The binder covered a surface formed by a helix, neighbouring strands and acidic loops of a bacterial gamma-glutamylcyclotransferase AIG2-like domain-containing protein. Nothing was tested experimentally; all structures and effects on binding were model predictions.

Target sequence: MNLAFYGTLRDRDILHHVVGESLEPYFVETRAVKGWACLRIVDQAYPLLRSDAAAVTTFDLYHETPEDCWRRLVDYEGDEYFPGELSIDGISYTVFLPENDLQPSPEEWSLETFQRRDKTQYLKDLL

Starting binder sequence: SPEEMKKEAKYMLEDLYYFYQKAKGHPESSGELRALYAQIRQARQRFREAIREGSPEAVDHLREQSRIFREGEAVLEELEREQQQ

Computed backbone of the complex, before any changes:
Amino acid sequence: MNLAFYGTLRDRDILHHVVGESLEPYFVETRAVKGWACLRIVDQAYPLLRSDAAAVTTFDLYHETPEDCWRRLVDYEGDEYFPGELSIDGISYTVFLPENDLQPSPEEWSLETFQRRDKTQYLKDLL
Amino acid sequence: SPEEMKKEAKYMLEDLYYFYQKAKGHPESSGELRALYAQIRQARQRFREAIREGSPEAVDHLREQSRIFREGEAVLEELEREQQQ
Repeated sequence: MNLAFYGTLRDRDILHHVVGESLEPYFVETRAVKGWACLRIVDQAYPLLRSDAAAVTTFDLYHETPEDCWRRLVDYEGDEYFPGELSIDGISYTVFLPENDLQPSPEEWSLETFQRRDKTQYLKDLL
Repeated sequence: SPEEMKKEAKYMLEDLYYFYQKAKGHPESSGELRALYAQIRQARQRFREAIREGSPEAVDHLREQSRIFREGEAVLEELEREQQQ
């Protein structure tokens, strides 16, 4: 299964904790993709993804990830997200998409801001 | 309970998506599973609304998801049987 991450799983510590193993052998690249906005959710540390022709979102791309990581990824992803498909350069990726009832803020989400401001408390809540 | 129903609905959705991914390379089975995934997604949206409203219809929407999921299981089982010669 090919995976594309845009949110908290782009943090290597969080990804390793969630999956329980290194996915680095399957990592292909980090890529900016036009047509998607990555936005903060009100009162949450994690983002949502929304279609937006004028926006750009950064994805970490993985190819042929092991079957045994799927269960752990779905357990990490809450009831507010579902697996869907996204095509990048003709290659299909699985991405966790927001349910319709999530309300974005106007603020862009970035990994750097999350790591600086939210990661420490976010990890405490995970552990 | 609502929490048990939410957990069941979550796993059915995500297992059905995984069935679809396993069937890639088999156009007929993959197409059927893709269609079933779209159907269970719609049933899940109705389920989530009913849970939020405290509606008794949540149970009916969960049963619909279960029916769709069992159809997906049948598609995958047939595919796996065909692969064993």

The 85-residue minibinder had three helices. Helix 1 lay against the target's W70, V74 and P83, while helix 2 faced F82, D79, E99 and D101. Each mutant was compared with the parent sequence, the best design up to that point. All mutations refer to the binder.

## Mutant 1

Y11D/Y17W/F19I was predicted to bind far more weakly than the starting design. No reliable complex emerged. In helix 1, Y11 had hydrogen-bonded to target D75, and Y17 had rested on W70, P83 and G84. F19 had no stable target contact, so any effect there was presumably indirect.

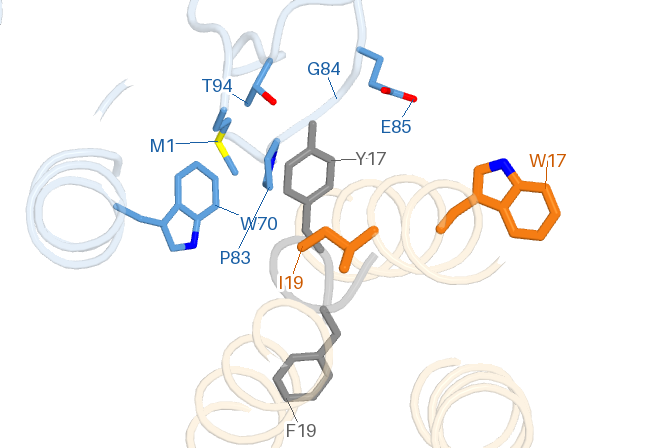
Y17W/F19I overlaid on the parent's pose near target W70, P83 and T94, with old side chains gray, new ones orange and target residues blue. Only one of the repeated predictions is pictured each time, with dashes for its possible hydrogen bonds; a bond that most other predictions lack is treated as absent in the text.

## Mutant 2

P2V/Y11D/Y17W/R52K was a better predicted binder and became the parent sequence. D11 formed a salt bridge with target R71, despite lying near the like-charged D75. The larger W17 ring kept the hydrogen bond to target T94 and extended its packing to E85. K52 still paired with target D101, and V2 stayed off the interface. By inference, F19I had caused the preceding setback, perhaps by disturbing the binder's fold.

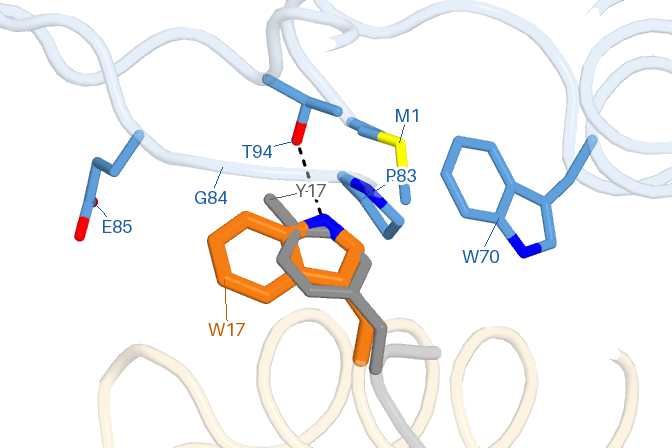
Y17W beside target W70, P83, G84, E85 and T94.

## Mutant 3

E14S/R63Q/Q65M was superior by the score and was carried forward. The small S14 gave up a salt bridge to target R71 but packed against W70 as well as V74, and binder K7 gained a salt bridge to D75. Serine may have suited this largely nonpolar spot better than a long, charged side chain. The helix 3 mutations made no target contacts, although their contribution was not isolated.

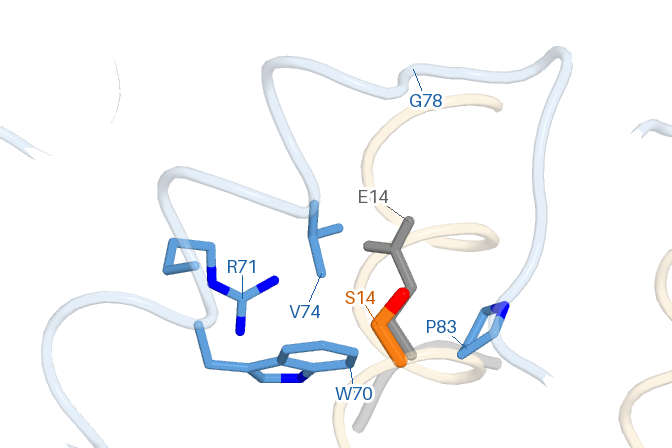
E14S beside target W70, R71 and V74.

## Mutant 4

K10Q/R41Y/R44H was far less likely to bind, by the model, and was discarded. Q10 still hydrogen-bonded to the target backbone, and Y41 still touched F82. However, both helix 2 mutations removed salt bridges to target E99, and H44 also lost D79. The shorter, mostly neutral histidine probably could not replace arginine between these acidic loops.

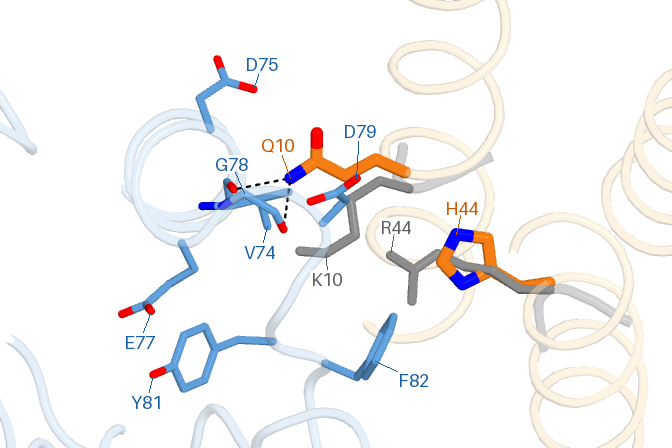
K10Q/R44H near target V74, G78, D79 and Y81.

## Mutant 5

K10R/D11S/Q21V was predicted to bind about as tightly as the parent sequence, which was retained. R10 gained salt bridges to target D75 and D79, while binder K7 and R48 lost theirs to the same residues, suggesting an exchange of partners with little net gain. S11 held target R71 through a hydrogen bond, and V21 maintained the contact with M1.

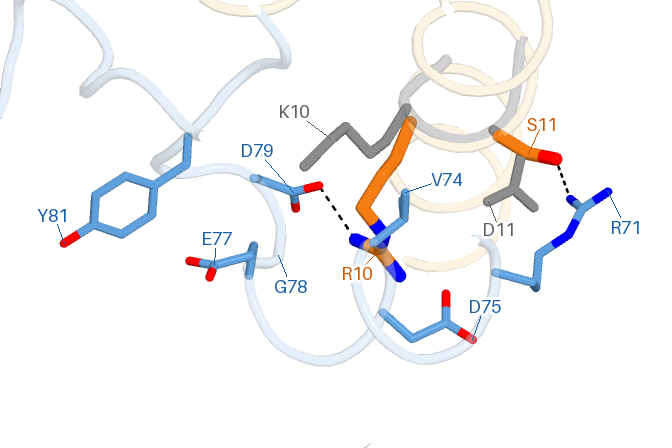
K10R/D11S near target R71, D75 and D79.

## Mutant 6

D11E/R34M/R48E was a much poorer predicted binder and was not kept. E11 preserved the salt bridge to target R71, and position 34 remained out of contact. The likeliest cause was the charge reversal in helix 2, where R48 had paired with target D79, E99 and D101. E48 instead placed a negative charge beside D79.

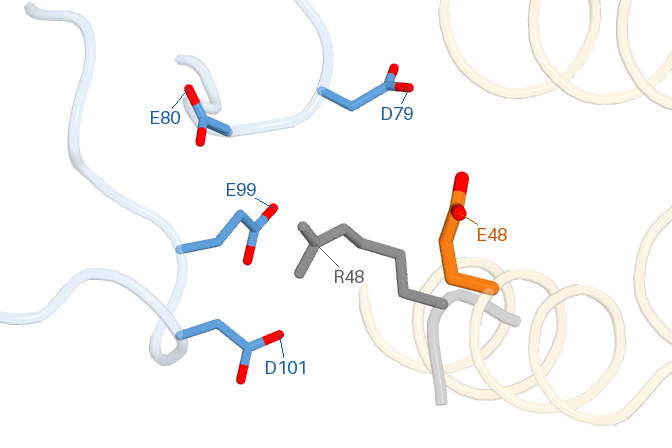
R48E facing target D79, E99 and D101.

## Mutant 7

K24R/R34I/R41Q was level by the score, leaving the parent sequence in place. R24, in the loop after helix 1, lost the lysine's links to target E85 and S92. Q41 stayed against target F82 without the salt bridge to E99, and I34 made no contact. The lost polar contacts therefore appeared dispensable.

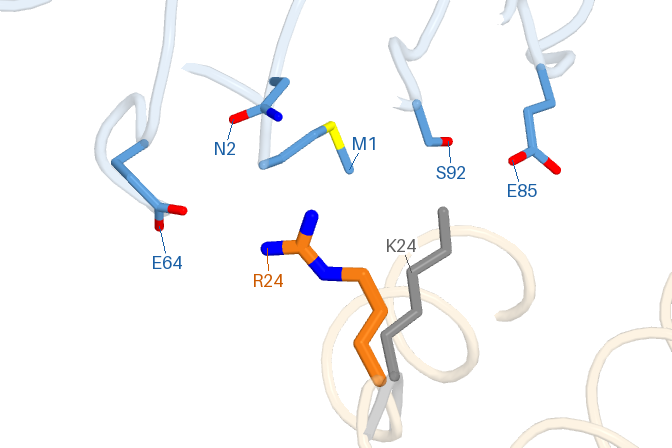
K24R near target E85 and S92.

## Mutant 8

K24H/R41M/R48N was predicted to bind much more weakly and was set aside. H24 and M41 lost the same contacts that mutant 7 had shed without penalty. This pointed to N48, whose short, neutral side chain only grazed target E99 and formed none of the arginine's salt bridges.

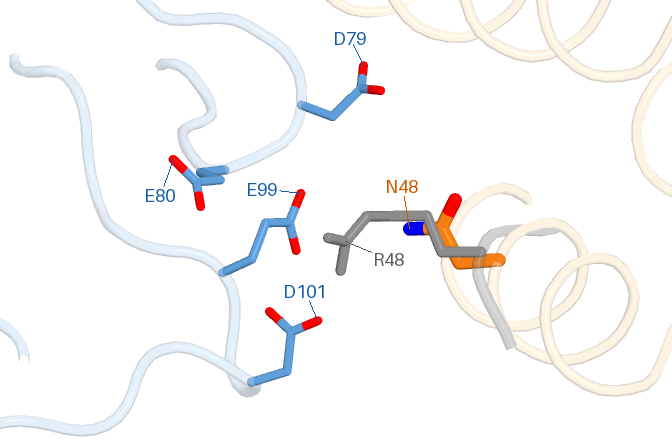
R48N near target D79, E99 and D101.

## Mutant 9

K10Y/Y18W/R34H/R48K was inferior by the score and was dropped. Y10 lay along target V74, G78 and D79, W18 kept the tyrosine's packing and added a hydrogen bond to E67, and H34 made no contact. K48 remained positive but only brushed the target's acidic loops. Arginine's longer reach and broad guanidinium group may have mattered, although the new aromatic residues could also have contributed.

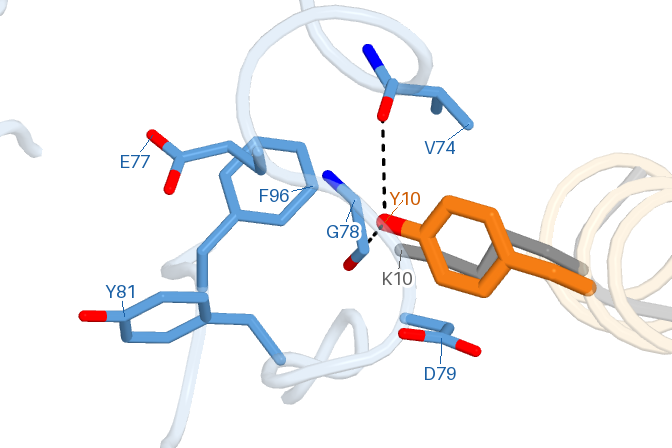
K10Y beside target V74, G78 and D79.

## Mutant 10

D15H/Y18F/R34E was about as likely to bind, by the model, so the parent sequence stood. F18 packed against target M1, E67 and W70 as tyrosine had, suggesting that the hydroxyl was unnecessary. Salt bridges to target R71 disappeared at both binder positions 15 and 11, with no evident net cost. E34 stayed clear of the target.

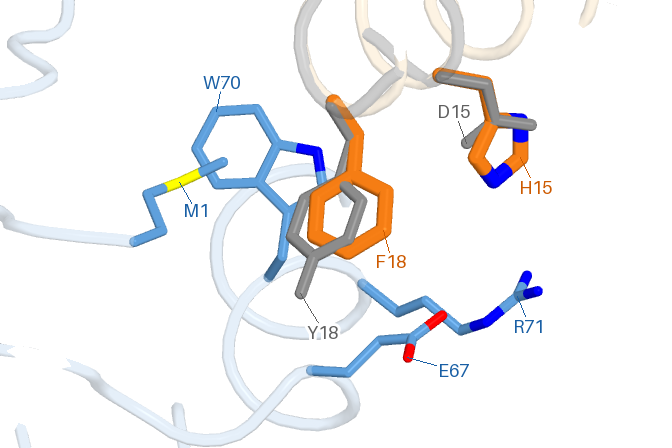
D15H/Y18F near target M1, E67, W70 and R71.

## Mutant 11

R41K/R48G/K52N was a far poorer predicted binder and was rejected. All three helix 2 positions lost contact with the target, giving up F82 and salt bridges to D79, E99 and D101. Binder R44 also let go of D79. The loss of R48 again seemed important, and glycine may additionally have destabilized the helix.

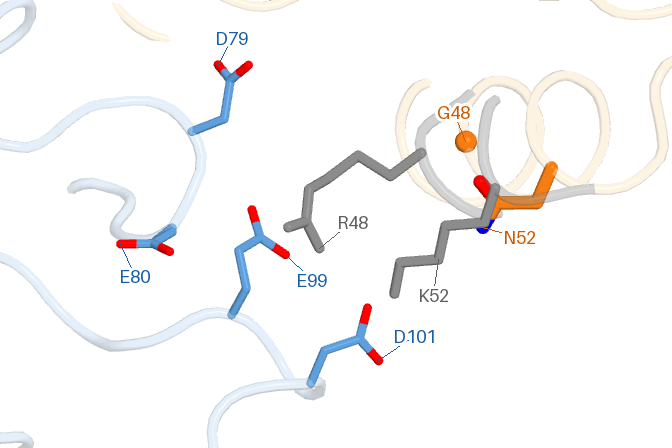
R48G/K52N near target D79, E99 and D101.

## Mutant 12

K10Q/Q21V/E71Q left predicted binding essentially unchanged and was not adopted. Q10 lay against target V74 and G78 and hydrogen-bonded to the G78 backbone. V21 still touched target M1, and binder Q71 in helix 3 made no contact. Tolerance of K10Q here, and of a neutral residue 41 in mutant 7, implicated R44H in mutant 4.

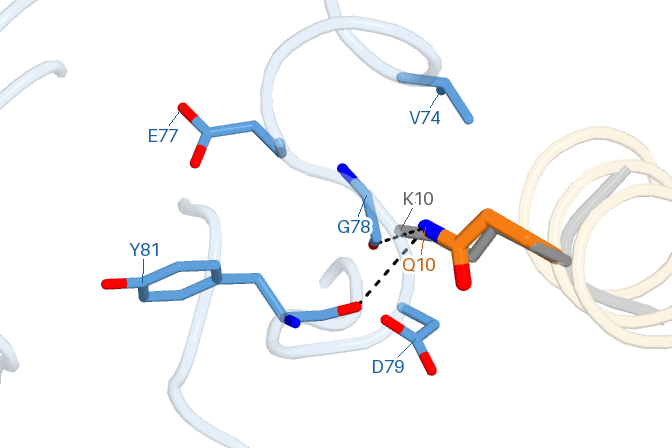
K10Q beside target V74 and G78.

## Mutant 13

E8L/F47M/H61Y/E73Q was a comparable predicted binder, and the parent sequence remained. None of these positions, spread over all three helices, had a stable target contact before or after mutation. Elsewhere, binder K6 gained a contact with target D79 and Y20 lost its hydrogen bond to E85, with no apparent net effect.

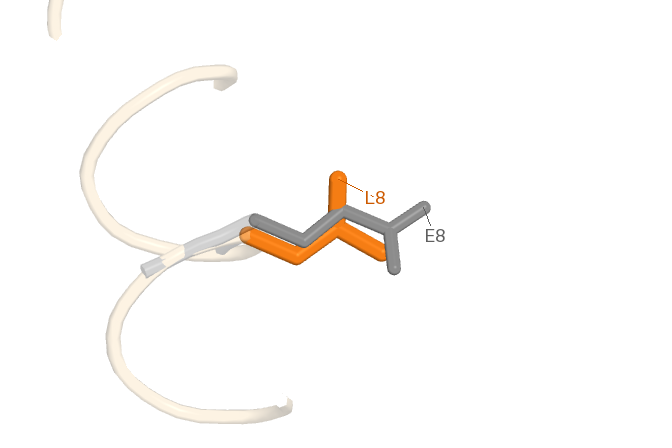
E8L, with no target residue close enough to be drawn.

## Mutant 14

D11T/K24H/R41E was less likely to bind, by the model, and was abandoned. T11 scarcely reached target R71, and H24 lost E85 and S92, but similar losses had been tolerated before. E41 still lay against target F82, yet put an acid where arginine had paired with E99. An unfavorable charge near that loop was a plausible, unproven explanation.

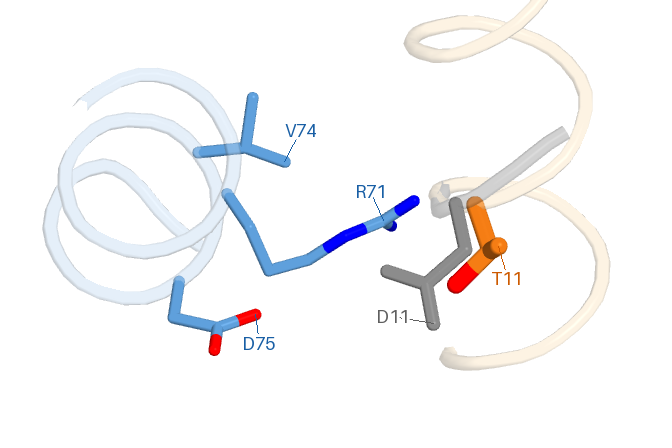
D11T near target R71, V74 and D75.

## Mutant 15

K10V/L13N/E73Q was predicted to bind more tightly and became the parent sequence. V10 traded the lysine's backbone hydrogen bonds for packing against target G78 and D79. Binder R44 gained a hydrogen bond to the backbone of target Y81, formerly a partner of K10, so the compact valine may have made room for it. N13, like the leucine, only skimmed target F82 and P83, and Q73 made no contact. No mutation could be credited alone.

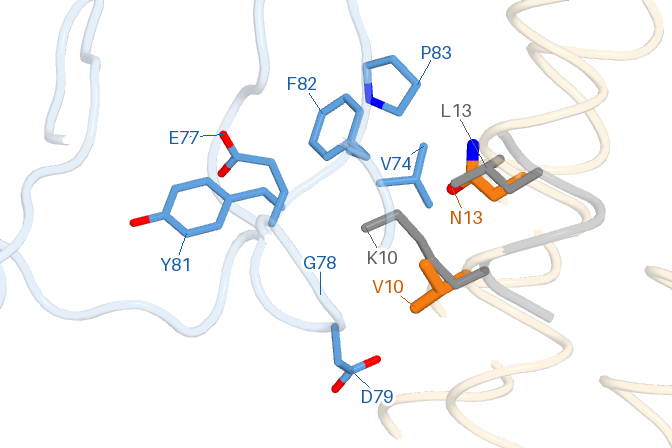
K10V/L13N near target G78, D79, Y81, F82 and P83.

## Mutant 16

K6I/D11S/W17F/R48Y was far inferior by the score and was not retained. The model found no dependable binding arrangement. K6 had been marginal to the interface, and D11S had been tolerated in mutant 5. More probable causes were the loss of R48's charge and the smaller F17 ring, which could not reproduce tryptophan's hydrogen bond to target T94.

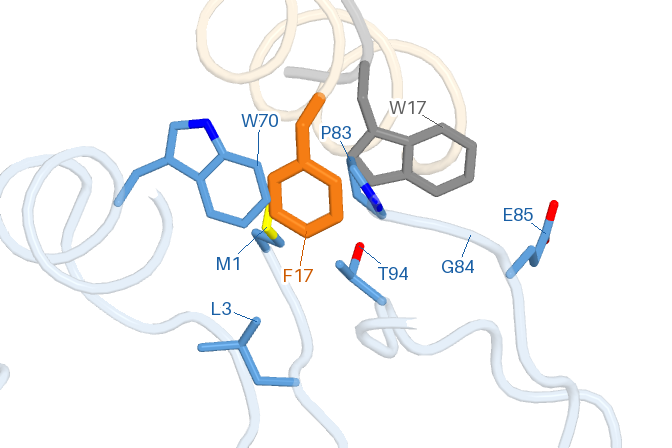
W17F overlaid on the parent's pose near target W70, P83 and T94.

## Mutant 17

K7M/Y18E/R41K was much less likely to bind, by the model, and was discarded. The complex could not be placed with confidence. In the parent sequence, K7 had paired with target D75, R41 with E99, and Y18 had covered M1, E67 and W70. Y18E probably both removed aromatic packing and brought an acid near E67, although the mutations were not tested separately.

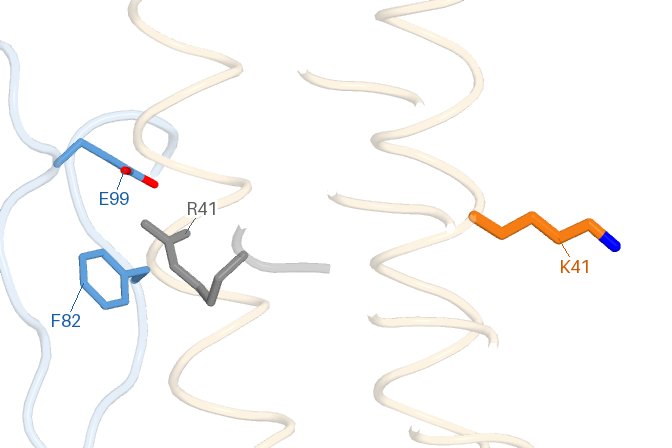
R41K overlaid on the parent's pose near target F82 and E99.

## Mutant 18

R41Q/R44L/Q45R/R48Y was predicted to bind far more weakly, and the parent sequence was kept. Q41 lost target F82, L44 and R45 made no stable contacts, and Y48 held on to D79 only through packing and a backbone hydrogen bond. The salt bridges from positions 41, 44 and 48 all vanished. An arginine at position 45 did not rescue the design, suggesting that placement of the charge mattered.

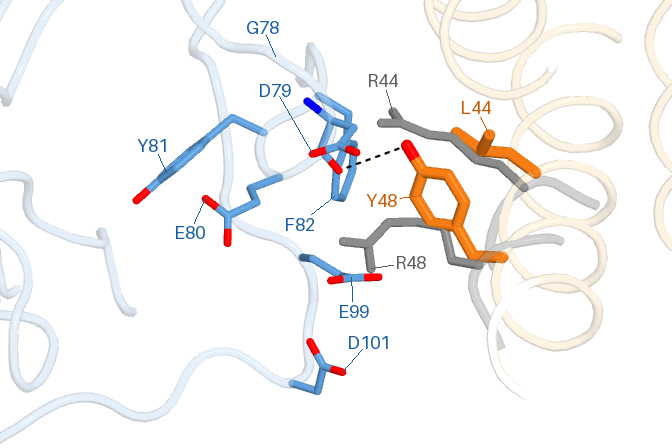
R44L/R48Y near target D79, Y81, E99 and D101.

## Final design and target preferences

Mutant 15 was the best design overall and a far better predicted binder than the start, with a confidently modelled interface. It carried P2V/K10V/Y11D/L13N/E14S/Y17W/R52K/R63Q/Q65M/E73Q.

Final binder sequence: SVEEMKKEAVDMNSDLWYFYQKAKGHPESSGELRALYAQIRQARQRFREAIKEGSPEAVDHLQEMSRIFREGQAVLEELEREQQQ

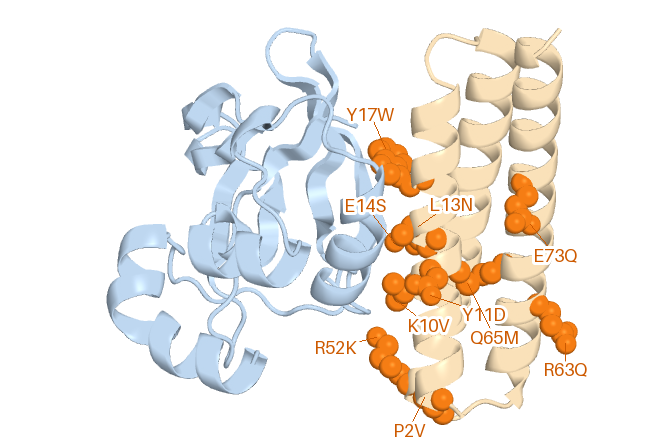
The final complex, with the target pale blue, the binder pale orange and side chains that differ from the start shown as orange spheres.

The predictions most consistently favored arginine at binder positions 44 and 48, facing the target's D79, E99 and D101, with K52 alongside. Every mutant that replaced either arginine fared worse, even with lysine at 48, although each carried other mutations too.

On helix 1, they favored aromatic residues over the patch around target W70 and P83: tryptophan at 17 and tyrosine or phenylalanine at 18. Compact V10 and S14 accompanied improvements, as did D11 opposite target R71, though that salt bridge appeared optional. Binder positions 21, 24 and 34 tolerated some substitution, and position 41 accepted glutamine.

The changes to avoid, by inference from these predictions, were acids at binder positions 18, 41 or 48, a smaller ring at 17, and replacement of F19, which may have supported the fold without touching the target.